Side-chain changes in a nanobody against SduA

A surface that mixes exposed leucines with acidic side chains and open backbone groups poses a chemical problem: a binder must cover the greasy parts without stranding the polar ones away from water. The site here, on the Shedu protein SduA C-terminal domain-containing protein from Enterobacteriaceae, was such a surface, built mostly from helices. All structures and outcomes below were predicted by computer, and none was measured in an experiment.

Target sequence: MKKLVKHTYSSANALVQLDDFEKMLSSNQTLNEQKQVLPFFKTRPDLSLLISHQLPILRFADCYAHEFDIYGDFVADLIVGDSKTNEYLLIEFENGNEDSIFKRKGKKATPDWAPRFESAHSQIMDWIWKLEDMRSSIDFTNTFGARRAKFNGLIITGKGMNLDPQEIDRLDWRTSSTTIGTSKILCLSFDDLLENFKLHISLYK

Starting nanobody: DVQLVESGGGLVQPGGSLRLSCAASESISRRYNIAWYRQGPGEQRELVAVILSNGFTRYADSVKGRFTISRDNAKNMVYLLMSNLRPEDTAVYYCNRGFRPPWGQGTQVTVSS

Backbone model:
């Protein structure tokens, strides 16, 4: 497996990277995962670490890896973690569109789950399964420092969405109210992520 | 959109407690980050606590360990329980959705002996 990169969070750098993120969102009605989102975060480690501060499980991220190989079977877009508590977040980025989570087909009153959202959710389930399957290996301990490392997932997708109350309840049930073993798979839109970055930086400025 | 109304302010002695309320006009469960801000005399409005849409809470260092933000989804309410109050906590307190105007009238908290 690829080694986790140690990085000390810099609030000054995070402010600059946040300005870049806000400009990317305001300049584009939609976001392309491969051409825009993945390259954006690969060069911005402080903002990448800051993703973990959105979640109640991680206290302080100090390590990350982009395109994190999971025993040759899978590749996560990003992993961020706290090496002192051994808590890690596995991140799948997708496109930033209005219909990234739910799509309506024909005359249906209730929209379907978007295929890419379903795929992202399934991928993270497989990542967590494979990490649990390999927990007793020497390679696992070399990567995470302990066999008791904890994992959660996060899907980042959607931009300009206006989910109705039923859609919000459906998403909450699927992601936040359901566990996979001891793990959760959460979801944020790019708009939610921007607001959460701003709130964090406002609190600790 | 959602409308938020603050209440529960008052005069309290140092070391005392107050619970501020933020009433929402519609469901806030899993939809909005709700934050409490305060503005002292001649000062800029500052963020003191936030409850994220996923339930996670964050606090400014000046209030951490003394203030608790919570949400009651059944009542569409967000609360700020303030304990061990100090004179420097004197301010008008506002609840809001992220950074979005318009701001309400707020609720005055005065900590004085």

Residues are numbered sequentially along each chain, not by an antibody scheme. Each mutant was made from the baseline, the best design up to that point, and compared with it.

Mutant 1. T57I changed a CDR2 threonine that had no steady contact with the target. The mutant scored below the baseline and was dropped. Ile57 made no steady contact either, so the interface did not explain the loss.

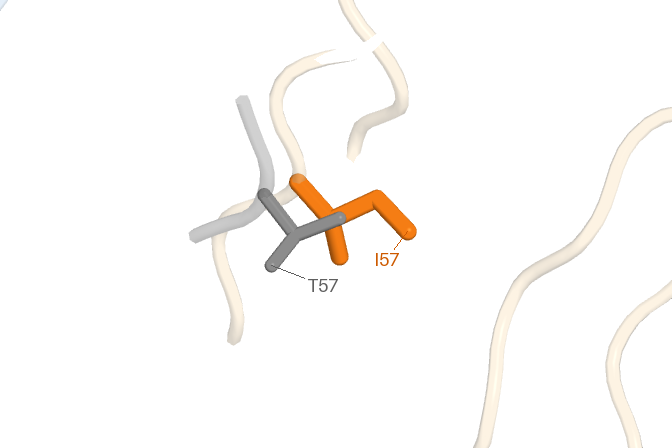
T57I, with no target residue near enough to draw; close-ups show old side chains in gray, new ones in orange and target residues in blue. Only one of the repeated predictions is pictured each time, with dashes for its possible hydrogen bonds; the text follows the consensus of the predictions, so the two can differ.

Mutant 2. R58V replaced a CDR2 arginine that hydrogen-bonded to the backbone of target His53 and lay against Leu203. It scored far below the baseline and was discarded. No reliable binding geometry emerged, perhaps because valine lacks both the reach and the donor group for that bond.

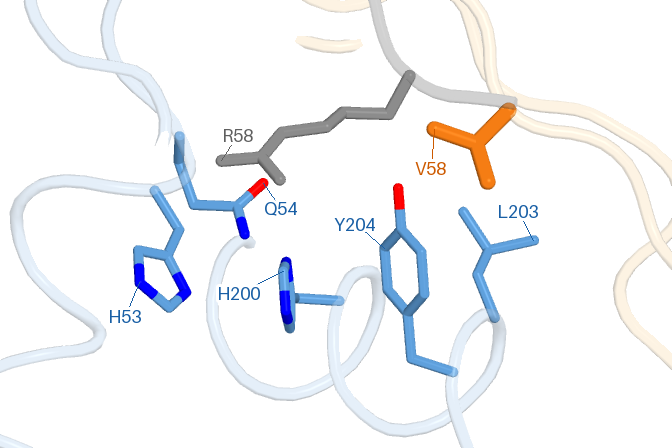
R58V with target His53, Gln54 and Leu203.

Mutant 3. R30H and R31E altered CDR1, where Arg30 formed a salt bridge with target Asp172 and a hydrogen bond with Ser176, and Arg31 rested on target Ile168. The pair scored far below the baseline and was rejected. The nanobody could not be placed with confidence. Making the loop more negative near an aspartate may have hurt, though neither change was tested alone.

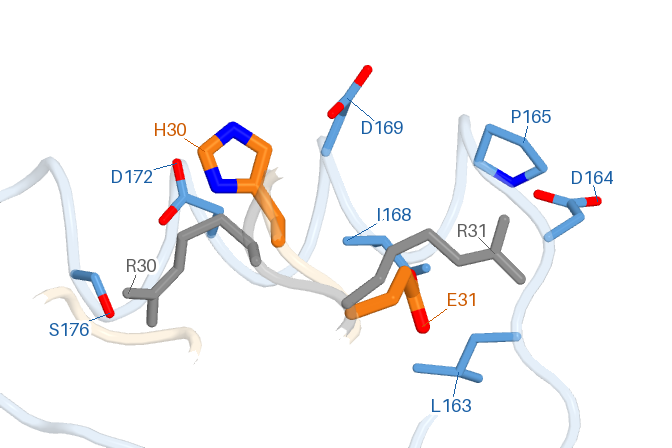
R30H and R31E overlaid on the earlier pose, with target Ile168, Asp172 and Ser176.

Mutant 4. L52D changed a CDR2 leucine that grazed target Gln54, Asn196 and Leu199. Scoring far below the baseline, it went no further. The complex was poorly defined, plausibly because a carboxylate is costly to bury beside a leucine.

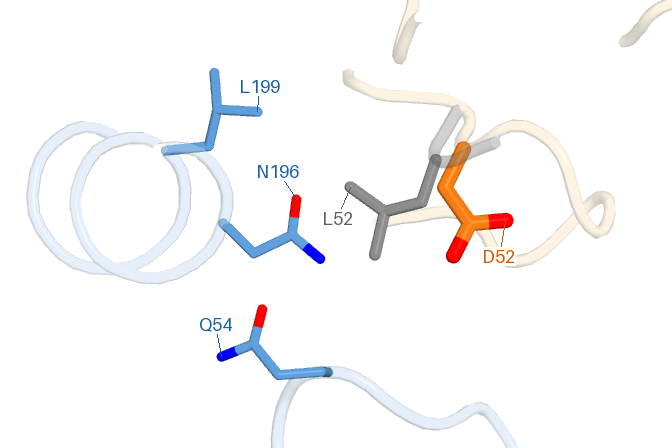
L52D overlaid on the earlier pose, with target Gln54, Asn196 and Leu199.

Mutant 5. L52R replaced the same leucine, while R100Y replaced a CDR3 arginine in faint contact with target Glu195. This mutant scored far below the baseline and was set aside. It gave no dependable structure, and either adding a charge at 52 or removing one near the glutamate could have contributed.

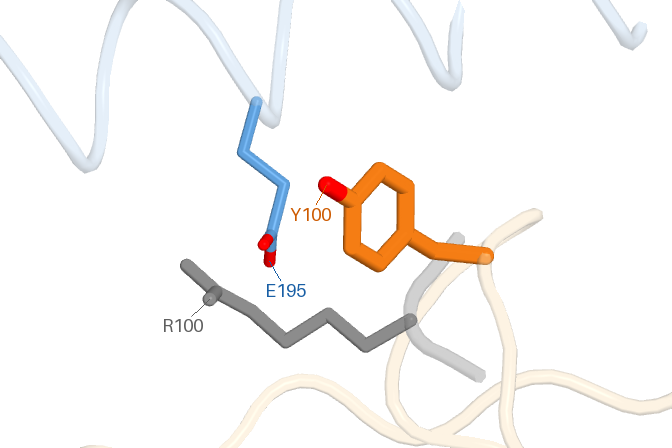
R100Y overlaid on the earlier pose, with target Glu195.

Mutant 6. G98F added a ring to a CDR3 glycine that just reached target Glu195 and Leu199. The result scored far below the baseline, which stayed in place. No convincing complex was predicted. The loop may have needed glycine's small size or flexible backbone.

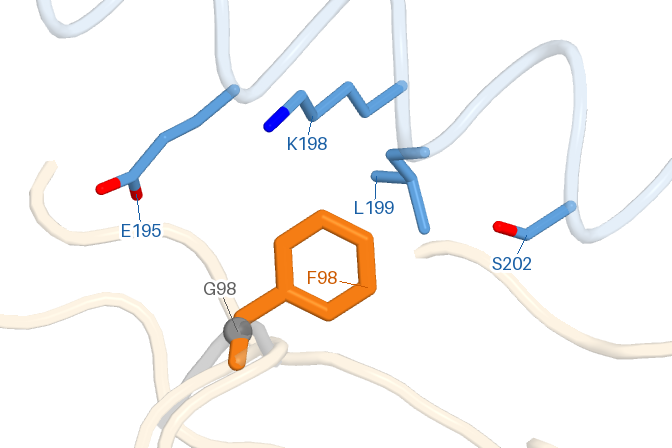
G98F with target Glu195, Lys198, Leu199 and Ser202.

Mutant 7. N54Y changed a CDR2 asparagine that hydrogen-bonded to the backbone of target Gln54. It scored above the baseline and replaced it. Tyr54 lay against target Pro56, Thr175, Leu186, Cys187 and Leu188, and hydrogen-bonded to the Cys187 backbone. Binder Arg31 also gained a bond to that backbone, although binder Arg30 lost its salt bridge. Tyrosine probably suited this patch by covering nonpolar surface while satisfying a polar group on the strand.

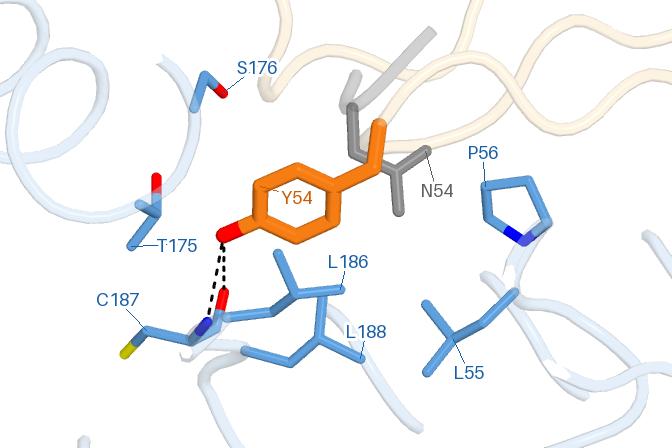
N54Y with target Pro56, Thr175, Leu186, Cys187 and Leu188.

Mutant 8. Y54T exchanged the ring spanning target Pro56 and the strand for a small polar side chain. The mutant scored below the baseline, so Tyr54 stayed. Thr54 touched target Leu55 and bonded to the Gln54 backbone, but the strand contacts vanished. Binder Arg30 regained its salt bridge, apparently too little compensation.

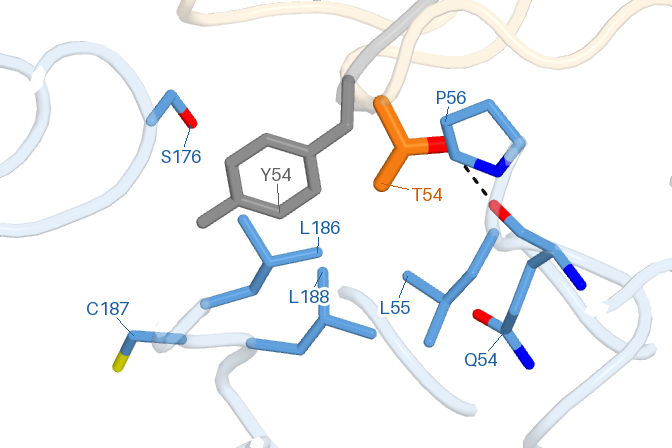
Y54T with target Gln54, Leu55, Pro56 and Cys187.

Mutant 9. R31K and L52G came together. Arg31 had touched target Leu171, bonded to the Cys187 backbone and paired with Asp192, while Leu52 had leaned on target Leu199. The pair scored below the baseline and was dropped. Lys31 kept only the salt bridge, and Gly52 had no lasting contact, so either loss could have mattered.

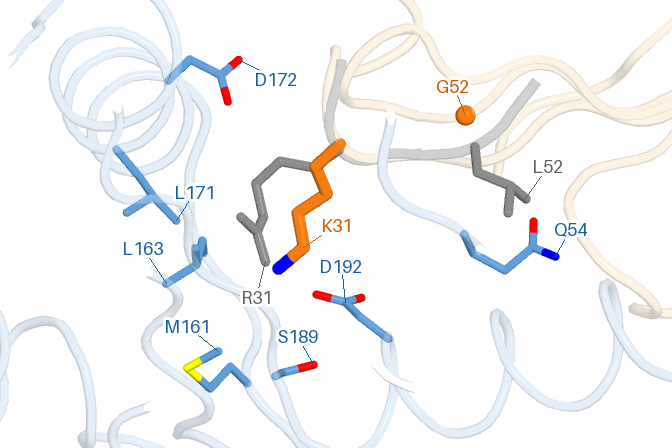
R31K and L52G with target Gln54, Leu171 and Asp192.

Mutant 10. G98Y changed the glycine that skimmed target Glu195 and Leu199. It scored below the baseline and was not kept. Tyr98 pressed against both and hydrogen-bonded to target Ser202, but binder Val50 and Phe56 lost contacts. A bulky ring here may have disturbed the fit elsewhere.

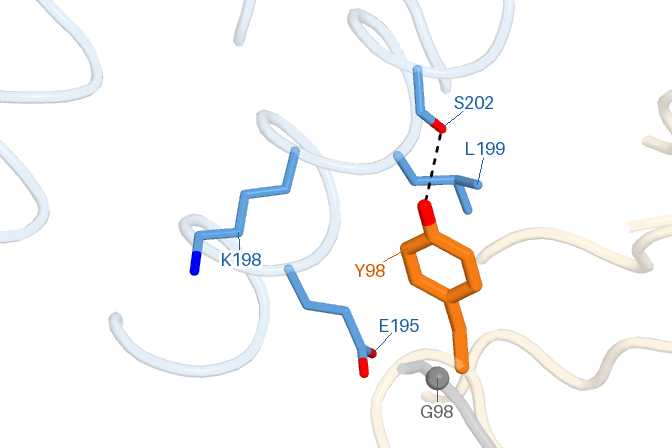
G98Y with target Glu195, Leu199 and Ser202.

Mutant 11. L52R, now alone, replaced the leucine resting on target Leu199. This scored far below the baseline and was discarded. Arg52 met target Gln54 and bonded to its backbone, while binder Val50 lost its packing and binder Arg31 its backbone bond. Together with L52D, this suggested that neither charge suited the position.

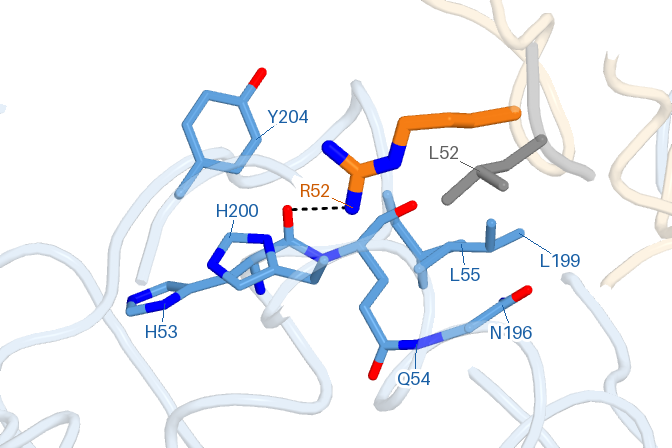
L52R with target Gln54, Asn196 and Leu199.

Mutant 12. F56V changed a CDR2 phenylalanine lying across target Gln54, Leu55 and Pro56. The mutant scored above the baseline and was carried forward. Val56 still touched target Leu55 and Pro56, while binder Val50 and Leu52 lost some packing. The contacts did not explain the gain, though a compact side chain may have fitted the target loop more easily.

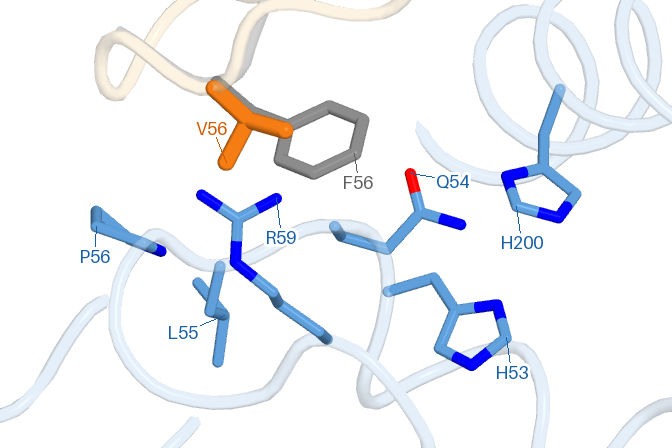
F56V with target Gln54, Leu55, Pro56 and Arg59.

Mutant 13. Y59S replaced a CDR2 tyrosine whose backbone hydrogen-bonded to target Tyr204. It scored about level with the baseline, which was retained. Ser59 only brushed target Leu203, and binder Arg58 gained contact with that leucine. The ring seemed to contribute little.

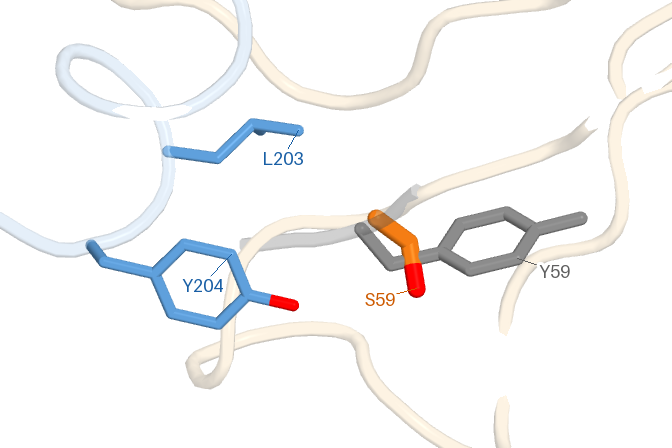
Y59S with target Leu203 and Tyr204.

Mutant 14. F99T changed a CDR3 phenylalanine that covered target Lys198 and Leu199. Mutant and baseline scored about the same, and Phe99 remained. Thr99 kept the contact with target Leu199, which may have been the more useful one.

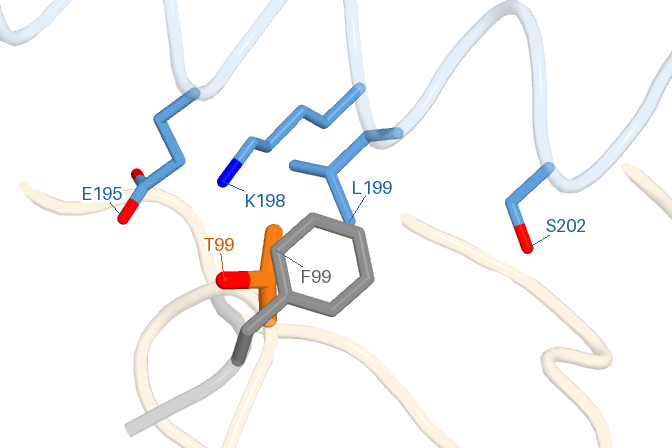
F99T with target Lys198 and Leu199.

Mutant 15. R31L and R58K replaced two arginines. Arg31 had contacted target Ile168, Leu171, the Cys187 backbone and Asp192. Arg58 had bonded to the target His53 backbone and touched Tyr204, close to the like charge of target Arg59. The pair scored above the baseline, and both changes were adopted. Leu31 settled against target Leu171 and Asp172. Lys58 kept the arginine's backbone bond and packing, and added hydrogen bonds to target Gln54 and His200. Nonpolar packing, extra bonds or reduced repulsion could each have helped, but neither change could be credited alone.

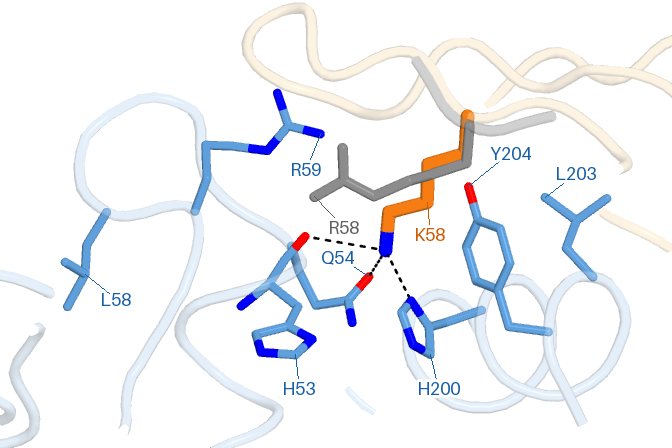
R58K with target His53, Gln54, Arg59, His200 and Tyr204.

Mutant 16. V50A shortened a CDR2 valine in marginal contact with target Leu199 and Leu203. It scored on a par with the baseline and was not adopted. Ala50 had no steady partner. Binder Leu52 gained packing while binder Lys58 lost its bond to target Gln54, shifts that perhaps cancelled.

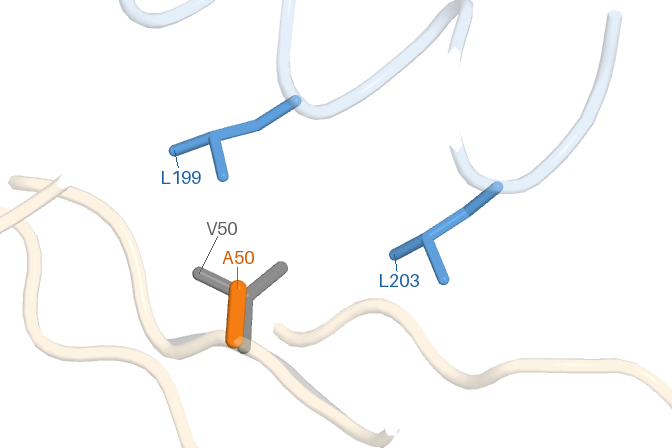
V50A with target Leu199 and Leu203.

Mutant 17. S29W and S53T changed two lightly engaged serines, Ser29 near target Ile168 and Ser53 near target Gln54, Leu188 and Asn196. The pair scored roughly even with the baseline, which stood. Trp29 found no stable contact and Thr53 only grazed target Gln54, so the added bulk apparently went unused.

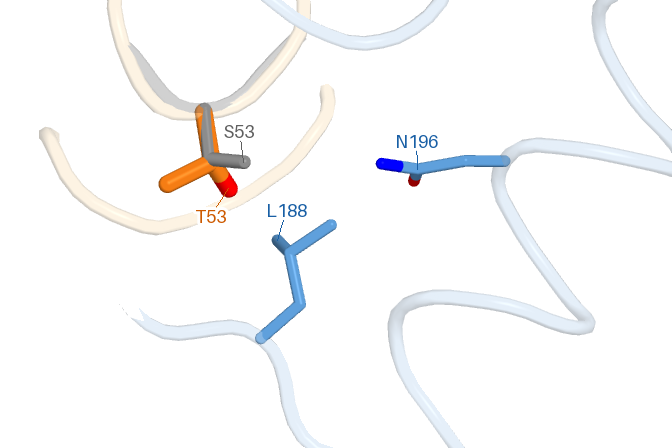
S53T with target Leu188 and Asn196.

Mutant 18. S53L replaced that same CDR2 serine, and G98S the glycine bordering target Glu195 and Leu199. Together they scored below the baseline and were dropped. Leu53 reached target Leu188 and Asp192, and Ser98 touched target Glu195. Covering an aspartate with leucine, or giving up glycine, might have outweighed the added contact.

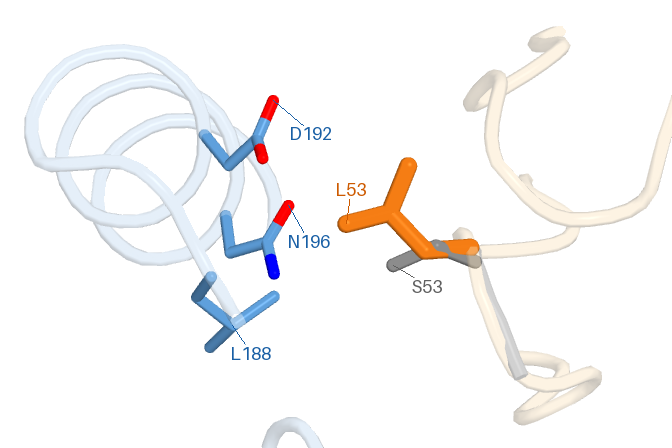
S53L with target Leu188, Asp192 and Asn196.

The best design was mutant 15, carrying R31L, N54Y, F56V and R58K. It scored far above the starting nanobody, and its interface was predicted with confidence.

Final sequence: DVQLVESGGGLVQPGGSLRLSCAASESISRLYNIAWYRQGPGEQRELVAVILSYGVTKYADSVKGRFTISRDNAKNMVYLLMSNLRPEDTAVYYCNRGFRPPWGQGTQVTVSS

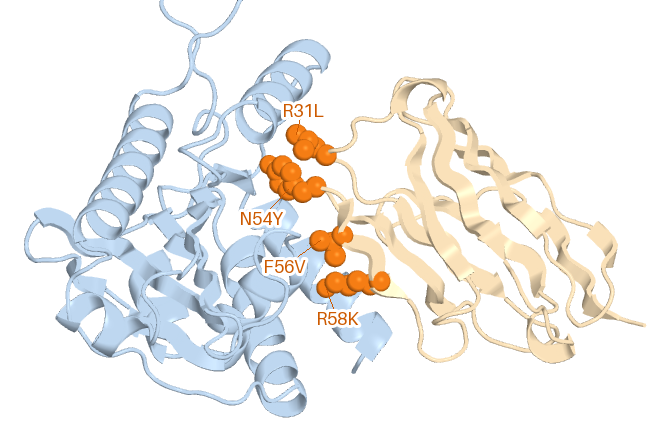
The final complex, with the target pale blue, the binder pale orange and side chains that differ from the start as orange spheres.

The predictions favored an interface centered on CDR2. They preferred tyrosine over small polar residues at binder position 54, spanning target Pro56 and the Leu186 to Leu188 strand, along with a compact nonpolar residue at 56 and leucine at 52. Position 58 appeared to need a long hydrogen-bond donor reaching the target His53 backbone, and lysine there was favored in combination with leucine at 31. Around this core, binder Arg30 and Arg100 paired with target Asp172 and Glu195, respectively. Binder Asn33, never varied, bonded to target Glu195 and Asn196.

The changes to avoid, by these predictions, were a charge at binder position 52, valine at 58, an aromatic ring in place of Gly98, and a more acidic pair at 30 and 31. Positions 29, 50, 59 and 99 tolerated the changes tried without benefit. Overall, predicted binding improved with nonpolar groups sized to their patch and donors that reached the target backbone, while extra contact alone was no guarantee of a gain.